# A nanobody against an archaeal nucleotidyltransferase domain

The target is a nucleotidyltransferase domain-containing protein from a Thermoproteota archaeon.

Target sequence: MEDIIKPLSSRKEVLFAFLFGSAARGEASSLSDVDIGVFLDPSLSEEDMLEVLMEIASQLKVGIKGDLVLLNKASPSLAFEVIRGRALVVRDERALKEFVHRTLKIYHDRRHYDLRWARRILSR

Starting nanobody: DVQLVESGGGLVNPGGSLRLSCAASGRTISNRLMGWFRQAPGKEREFVVAIFGGRTRRDAVSLEGRFTISRDNAKNTVYLQINSLRPEDTAVYYCASTLPGTVPLDSGPERFDYWGQGTLVTVSS

Predicted starting complex, target first:
Amino acid sequence: MEDIIKPLSSRKEVLFAFLFGSAARGEASSLSDVDIGVFLDPSLSEEDMLEVLMEIASQLKVGIKGDLVLLNKASPSLAFEVIRGRALVVRDERALKEFVHRTLKIYHDRRHYDLRWARRILSR
Amino acid sequence: DVQLVESGGGLVNPGGSLRLSCAASGRTISNRLMGWFRQAPGKEREFVVAIFGGRTRRDAVSLEGRFTISRDNAKNTVYLQINSLRPEDTAVYYCASTLPGTVPLDSGPERFDYWGQGTLVTVSS
């Protein structure tokens, strides 16, 4: 993990990063993919964010399988999966808290709405 | 989601050059990693080069800089310029794309979510 954490923690643009997916859940599969979510400084343009992701990926050890994923515009379902993972780097705790709060609010509202709709259908 | 169509393949002489195009539709490619692969007869699909943002990723050792990727976001199109063509460059060339905001940590074909049909490049021997 040090060979993954160091490239992330050394960059000031990285506000926080998570290990997520099967590797974060400790699944006992064979070689698991390493899926890493990265939240970058929102003052960066989207083009600059994508370039930072490429630079981070180039700094990782050759032979690591998986994906490096930008969290700044992640879908609600991806964001929820990410926050259930393991934090690797937290440079900006306020940004992380805002991301978590926003994710849980959106996910909770969608789940609540879906159950209410389903109950209404079944009561007909 | 994104649909990819390659064109520009054909028969060329050794030492020649060829420019392949990959036209994308349905979604913009500006926030996706776009790559070129090739598959020679009897071989597995092989990574050639990719572009994401303003940066490129390549297998520099095996390709010796003869392959250059470029992107025109206004046309939603990616190009592959192939120079100093050799008979061993004969293959079907494929354009491929990842999901938005996703950079694979390796260049295996399984890292790419969307694929074109391919365009055949034949270099006479």

Residues are numbered sequentially along each chain, without an antibody numbering scheme. The structures and the direction of every binding change are computed predictions, untested by experiment.

The starting design lays CDR3 alongside a target strand, where the backbone of Gly101, Val103 and Leu105 hydrogen-bonds to the target's Leu70, Leu68 and Gly66, respectively. Val103 also reaches Leu53 and Met54 on a neighboring target helix, and Leu105 nestles among the target's Ala57, Leu60 and Ile64. Further along CDR3, Glu110 pairs with target Lys65, and Arg111 with target Asp33 and Asp67.

CDR2 covers the helix, with Phe52 against the target's Leu50 and Met54 and Arg55 forming a salt bridge to its Glu55. This design is the first baseline, the best so far against which a mutant is judged.

## 1. Leu105Asn

Leu105Asn, in CDR3, is expected to hurt binding. Asparagine keeps the backbone bond to target Gly66 and adds hydrogen bonds to the main chain of Ile64 and Gly66, but loses leucine's contact with Ala57, Ile64 and Asp67 as a packing surface. The new polar bonds probably cannot repay the cost of putting an amide in a greasy hollow.

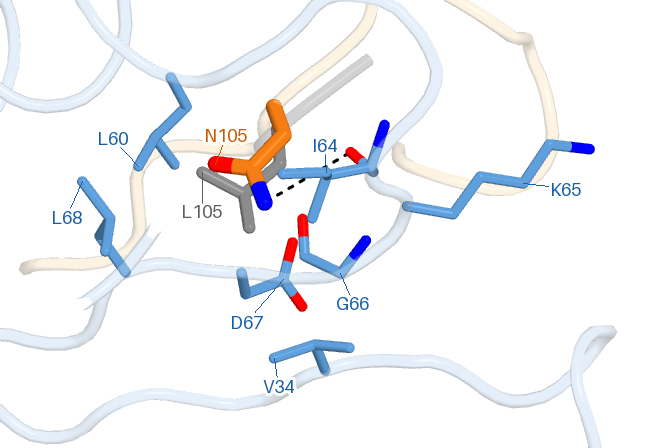
Leu105Asn near target Leu60, Ile64 and Gly66, with the old side chain gray, the new one orange and the target's residues blue. Each close-up shows one of several predicted models, with close polar atoms joined by dashes; a bond that most other predictions lack is treated as absent in the text.

## 2. Arg55Ala

Arg55Ala, in CDR2, is expected to help. Arginine lies across the target's Glu51, Met54 and Glu55, while alanine keeps only Met54 and gives up the salt bridge. Meanwhile, binder Phe52 reaches target Leu53, and binder Arg57 reaches Met54. An exposed ion pair is often worth little, and removing the long side chain may let the loop settle better on the helix. Ala55 joins the baseline.

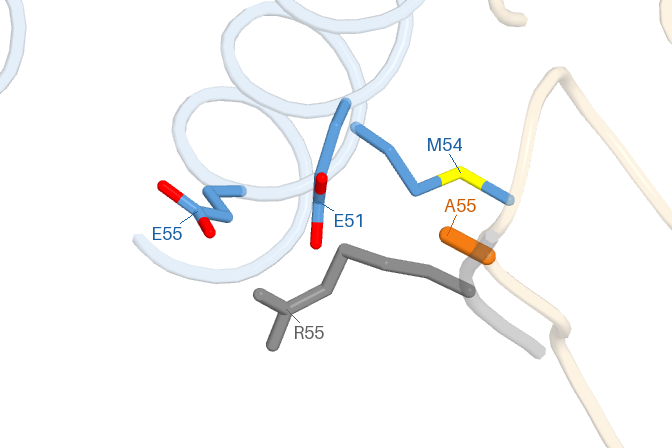
Arg55Ala beside target Glu51, Met54 and Glu55.

## 3. Leu33Trp/Phe52Met/Gly53Asn/Arg111His

Spread over all three CDRs, Leu33Trp/Phe52Met/Gly53Asn/Arg111His is expected to hurt badly. In CDR1, Trp33 only grazes the target Met54 that leucine rested on. In CDR2, Met52 loses target Leu53, and Asn53 adds little. In CDR3, His111 hydrogen-bonds to target Asp67, but the salt bridges to Asp33 and Asp67 disappear. A mostly neutral histidine plausibly suits those acids less well than arginine, though the blame cannot be assigned to one mutation.

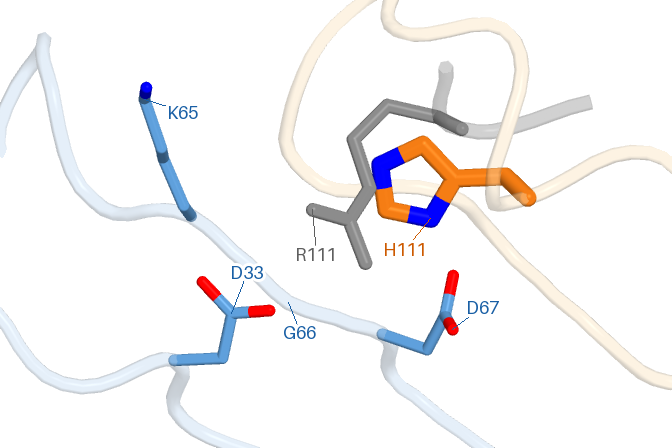
Arg111His with target Asp33, Lys65, Gly66 and Asp67.

## 4. Leu33Tyr/Phe52Met/Gly53Asn/Leu105Pro

Leu33Tyr/Phe52Met/Gly53Asn/Leu105Pro is also expected to hurt a great deal. Proline has no amide hydrogen to donate, and Pro105 loses both the backbone bond to target Gly66 and nearly all of leucine's packing. The nanobody shifts, and its Arg111 parts from target Asp33. Tyr33 and Met52 make less contact with the helix than their predecessors, although Asn53 bonds to the backbone of target Glu47. Proline is the natural suspect, but the previous mutant shares both CDR2 mutations and fares poorly without it.

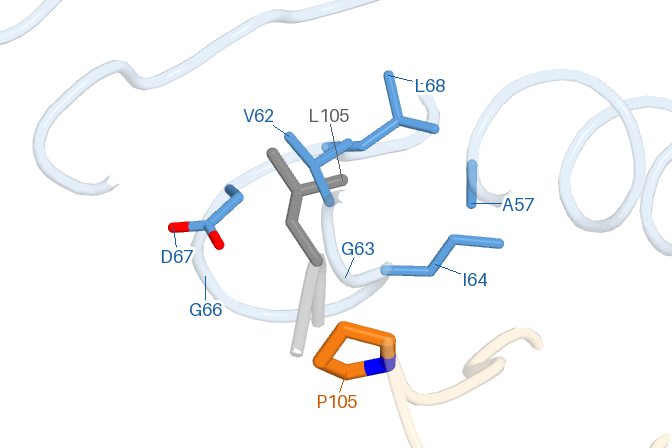
Leu105Pro with target Ala57, Ile64, Gly66 and Leu68.

## 5. Gly53Lys

On its own, Gly53Lys in CDR2 is expected to hurt. Glycine is only in glancing contact with the helix, whereas lysine forms salt bridges with the target's Glu47, Asp48 and Glu51. The charges match, yet binder Phe52 loses its hold on target Leu53. Perhaps the loop needs glycine's small size or backbone freedom here, since the new contacts alone do not explain the result.

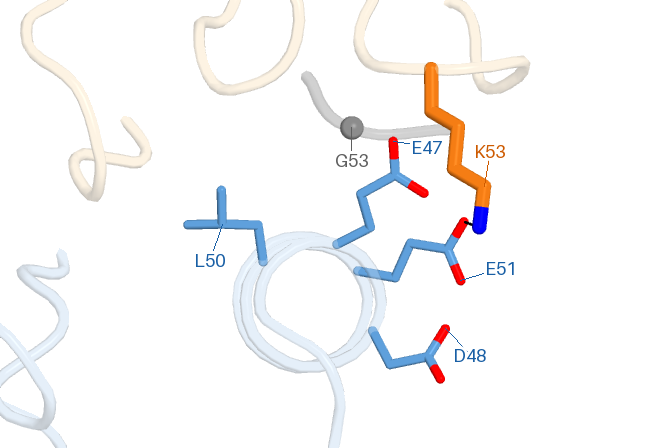
Gly53Lys facing target Glu47, Asp48 and Glu51.

## 6. Pro104Phe

With Pro104Phe, in CDR3, the mutation is expected to hurt severely. Proline only brushes the target's Gly66 and Asp67, but the mutant cannot be placed reliably on the target, so its contacts are unknown. Pro104 lies between two strand-pairing residues and may hold their backbone in shape. Alternatively, there may be no room for a phenyl ring.

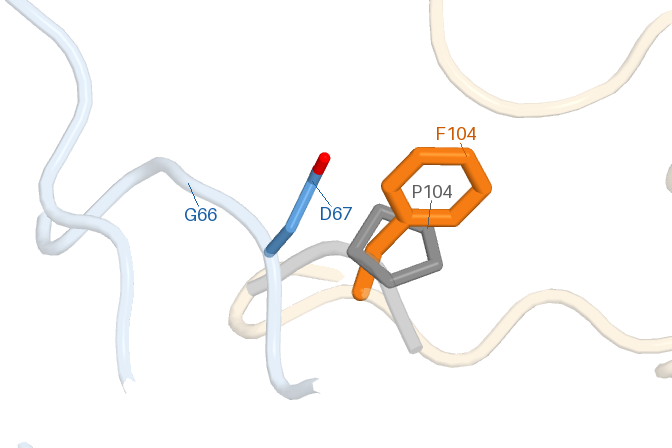
Pro104Phe next to target Gly66 and Asp67.

## 7. Gly101Tyr

Gly101Tyr, in CDR3, is expected to help binding. Glycine offers just its backbone bond to target Leu70. Tyrosine keeps that bond, lies against the target's Glu46, Leu50, Leu70 and Lys73, and hydrogen-bonds to Glu46. The ring appears to cover unused surface between helix and strand, outweighing the loss of binder Arg57's contact with Met54. Tyr101 is carried forward with Ala55.

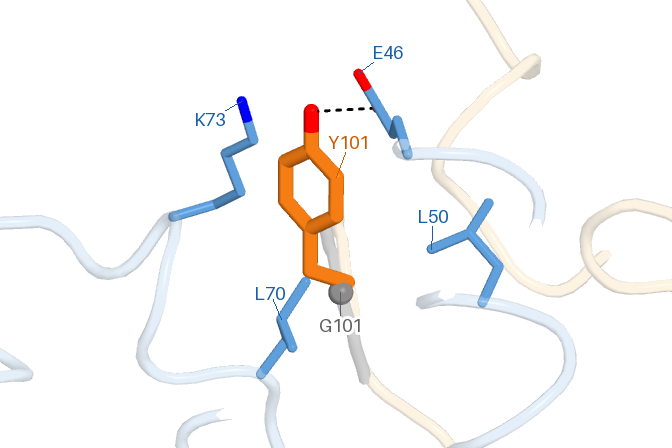
Gly101Tyr among target Glu46, Leu50, Leu70 and Lys73.

## 8. Gly54Ser/Arg58Pro/Tyr101Gly/Asp113Arg

Gly54Ser/Arg58Pro/Tyr101Gly/Asp113Arg is expected to hurt considerably. Returning to Gly101 strips away the ring's contacts and leaves only the backbone bond to target Leu70. Ser54 in CDR2 skims target Glu47 as glycine did, and binder positions 58 and 113 have no lasting hold on the target before or after. Given the previous mutant, the missing tyrosine likely accounts for part of the loss. The others may act through loop shape, since binder Phe52 and Ala55 also lose helix contacts.

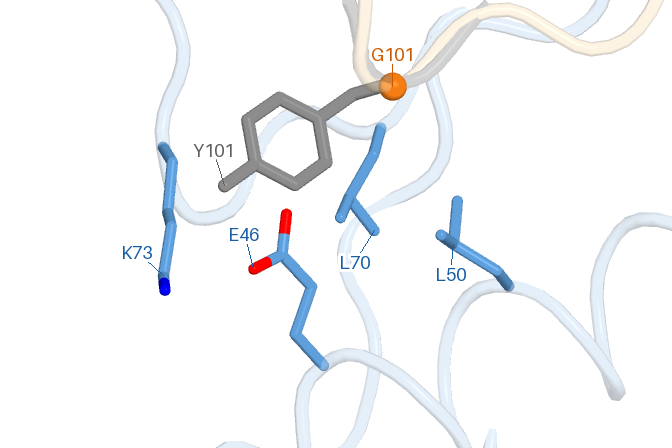
Tyr101Gly with target Glu46, Leu50, Leu70 and Lys73.

## 9. Leu105Ile

Leu105Ile is expected to make little difference. Isoleucine loses target Ala57 but keeps Leu60, Ile64, Gly66 and Asp67, along with the backbone bond, and nearby binder Asp106 gains a salt bridge to target Lys65. Set beside asparagine, this suggests that the hollow wants an aliphatic side chain and tolerates either branching pattern. The baseline keeps leucine.

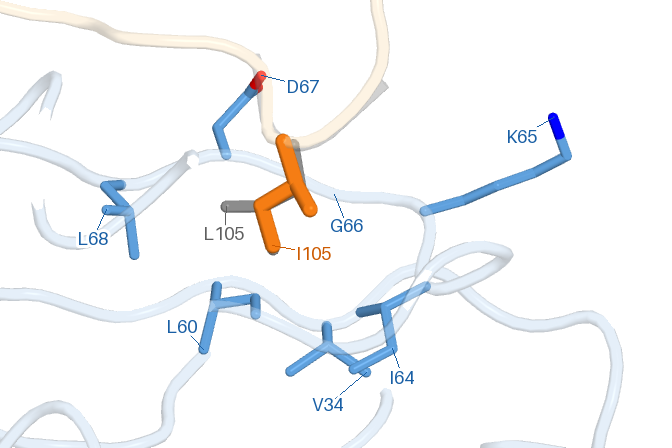
Leu105Ile near target Leu60, Ile64, Gly66 and Asp67.

## 10. Asn31Asp/Phe52Tyr/Gly54Ser/Tyr101Gly

The mutations Asn31Asp/Phe52Tyr/Gly54Ser/Tyr101Gly are together expected to hurt sharply. Gly101 again leaves the tyrosine's patch bare. In CDR1, Asp31 brings a negative charge to the fringe of target Glu46. In CDR2, Tyr52 loses target Leu53, while Ser54 gains hydrogen bonds to target Glu47 and Glu51. Those bonds do not rescue the mutant. Losing the ring probably matters, but the individual effects are not separated.

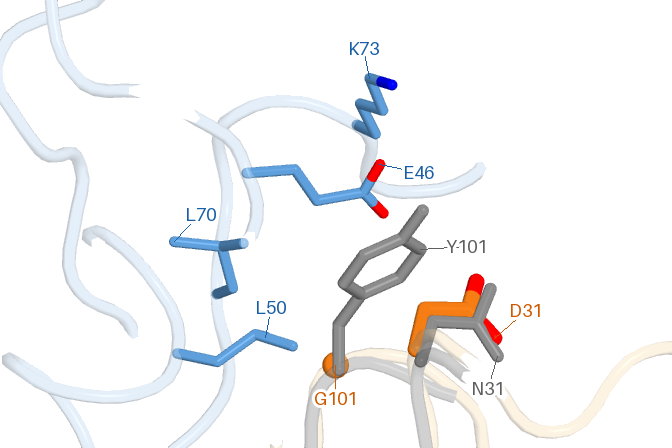
Tyr101Gly and Asn31Asp with target Glu46, Leu50, Leu70 and Lys73.

## 11. Ser30Arg/Thr56His/Tyr101Val/Glu110Asp

Ser30Arg/Thr56His/Tyr101Val/Glu110Asp is expected to hurt. Val101 still meets the target's Leu70 and Lys73 but falls short of Glu46 and Leu50, and the shorter Asp110 loses the salt bridge to target Lys65. Arg30 in CDR1 gains a salt bridge to target Glu46, while His56 in CDR2 stays as marginal as threonine. Shortening the two CDR3 side chains plausibly costs more than the new ion pair returns.

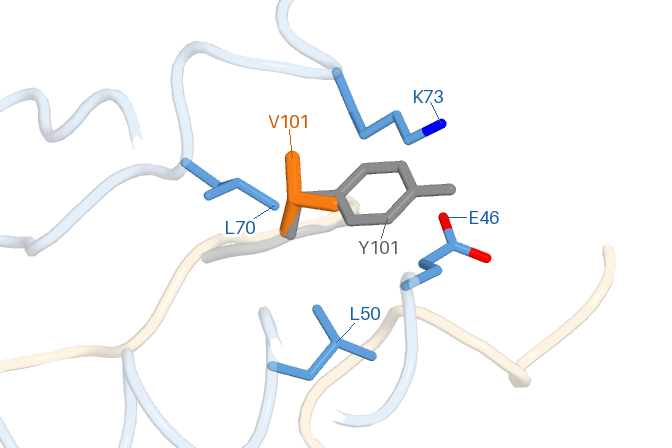
Tyr101Val with target Glu46, Leu50, Leu70 and Lys73.

## 12. Leu33Met/Phe52Ala/Thr56Val/Leu105Ile

Leu33Met/Phe52Ala/Thr56Val/Leu105Ile is expected to help. Met33 now rests on target Met54, which leucine only grazes in the baseline. Ala52 keeps Met54 while giving up the target's Leu50 and Leu53, and Val56 remains peripheral. Ile105 trades target Ala57 for Leu68. Elsewhere, binder Ala55 gains target Glu51, and Tyr101 slips off Leu50.

Since Leu105Ile alone is neutral, the gain probably comes from the other mutations or from the combination. A flexible methionine and a small alanine may fit together better around target Met54. All four mutations enter the baseline.

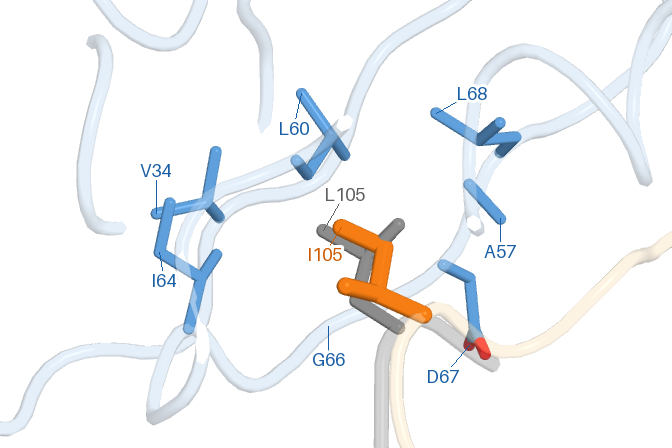
Leu105Ile with target Leu60, Ile64, Gly66, Asp67 and Leu68.

## 13. Tyr101Trp

Tyr101Trp is expected to leave binding about the same. Tryptophan loses the hydrogen bond to target Glu46 but recovers Leu50, keeping the other contacts, and binder Gly54 gains backbone bonds to target Glu47 and Glu51. The even trade suggests that a broad aromatic face matters more here than the hydroxyl itself. Tyrosine stays.

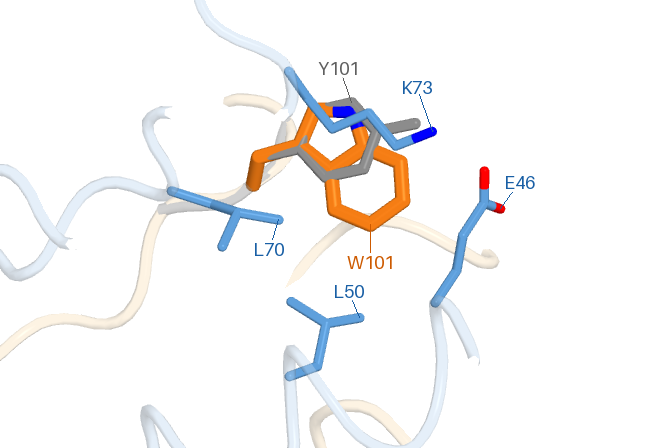
Tyr101Trp among target Glu46, Leu50, Leu70 and Lys73.

## 14. Val103Arg

Val103Arg, in the paired stretch of CDR3, is expected to hurt. Arginine retains valine's backbone bond to target Leu68 and its contacts with the target's Leu53 and Met54, and even reaches Leu50. However, these neighbors are all nonpolar, and the charge finds no acidic partner. The likely cost is shielding that charge from water at a site that suits a compact hydrophobic residue.

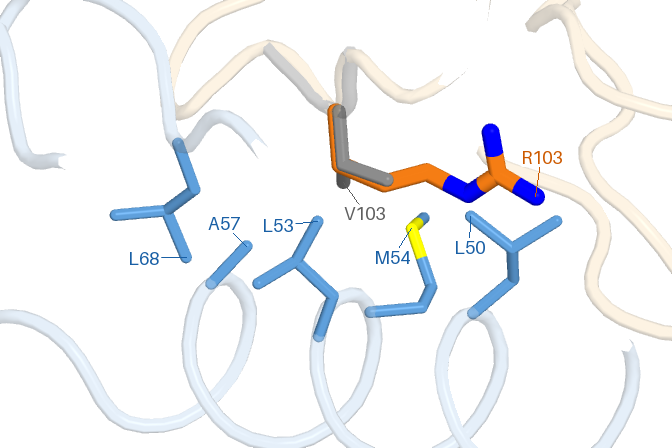
Val103Arg against target Leu50, Leu53, Met54 and Leu68.

## 15. Thr102Val

No real change is expected from Thr102Val in CDR3. The two side chains have almost the same shape, and both lean on target Asp67. The threonine hydroxyl seems to contribute little, and replacing it with a methyl gains nothing. The baseline retains threonine.

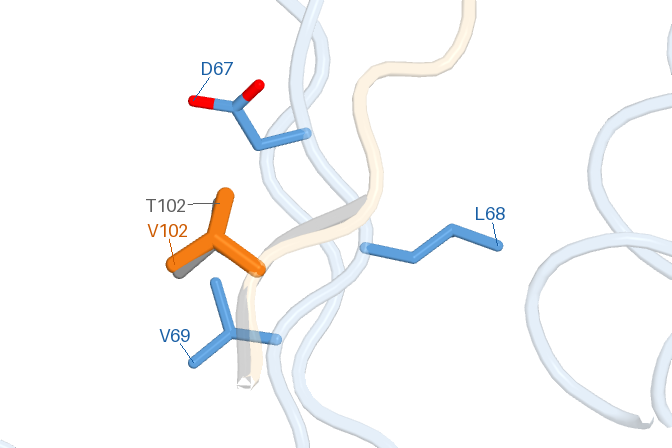
Thr102Val alongside target Asp67, Leu68 and Val69.

## 16. Gly54Glu

Gly54Glu, in CDR2, is expected to be roughly neutral. Where glycine makes only passing contact, glutamate puts a negative charge near the target's Glu47 and Glu51, while its backbone hydrogen-bonds to Glu51. Solvent may screen the repulsion, or the backbone bond may offset it. The mutation is not kept.

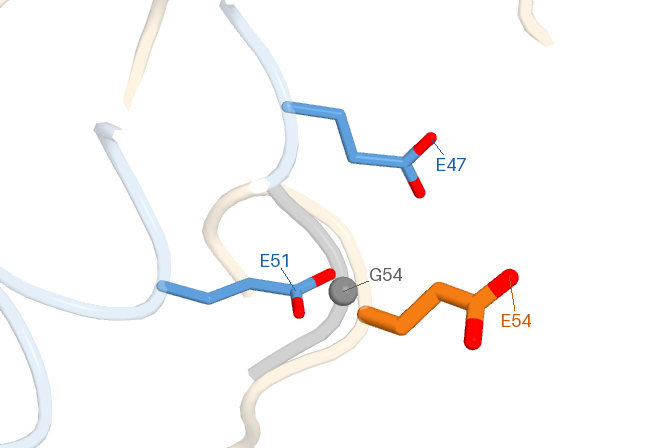
Gly54Glu near target Glu47 and Glu51.

## 17. Arg57Leu

Arg57Leu, in CDR2, is expected to hurt. The binder's arginine only skirts the target's Met54 and Ala57, and leucine keeps just a faint touch on Met54. So small a change in contacts does not explain the result. Arginine may support the loop or offer a longer-range attraction to the acidic helix.

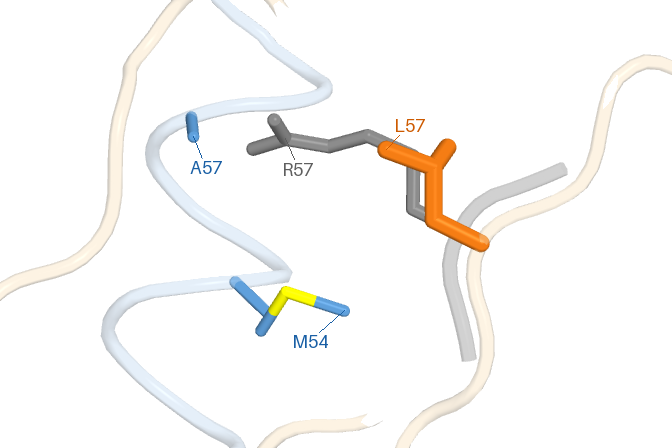
Arg57Leu beside target Met54 and Ala57.

## The resulting design

The best design is mutant 12, which differs from the start by Leu33Met/Phe52Ala/Arg55Ala/Thr56Val/Gly101Tyr/Leu105Ile. It is predicted to bind far better than the starting nanobody, and its interface is modelled with confidence.

Final nanobody: DVQLVESGGGLVNPGGSLRLSCAASGRTISNRMMGWFRQAPGKEREFVVAIAGGAVRRDAVSLEGRFTISRDNAKNTVYLQINSLRPEDTAVYYCASTLPYTVPIDSGPERFDYWGQGTLVTVSS

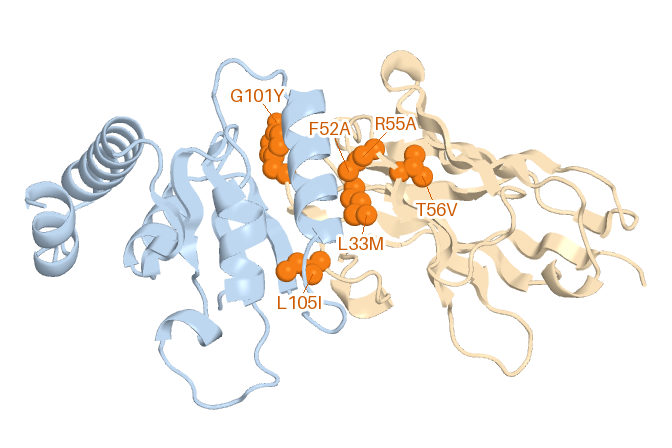
The whole final complex, with the target pale blue, the binder pale orange and the side chains that differ from the start shown as orange spheres.

## What this target wants from a binder

The predictions favor a CDR3 that pairs its backbone with the target's Gly66, Leu68 and Leu70 and fills the neighboring surface with well-matched side chains. That means tyrosine or tryptophan at binder position 101, a compact nonpolar residue such as valine at 103, and leucine or isoleucine at 105. Threonine and valine serve equally at 102. Pro104 is worth keeping, as is Arg111 opposite target Asp33 and Asp67, although the arginine is never changed alone.

Over the helix, the predictions favor modest nonpolar residues around target Met54. Ala55 helps on its own, while Met33 and Ala52 are supported only as part of a group. The binder's Gly53 and Arg57 fare better than the replacements tried.

The changes to avoid are a charge at 103, an amide or probably a proline at 105, a bulky ring at 104, and loss of the ring at 101. Extra salt bridges to the helix's acidic rim are no dependable route to stronger predicted binding: the mutants that add them fare worse, and one that removes such a bridge fares better.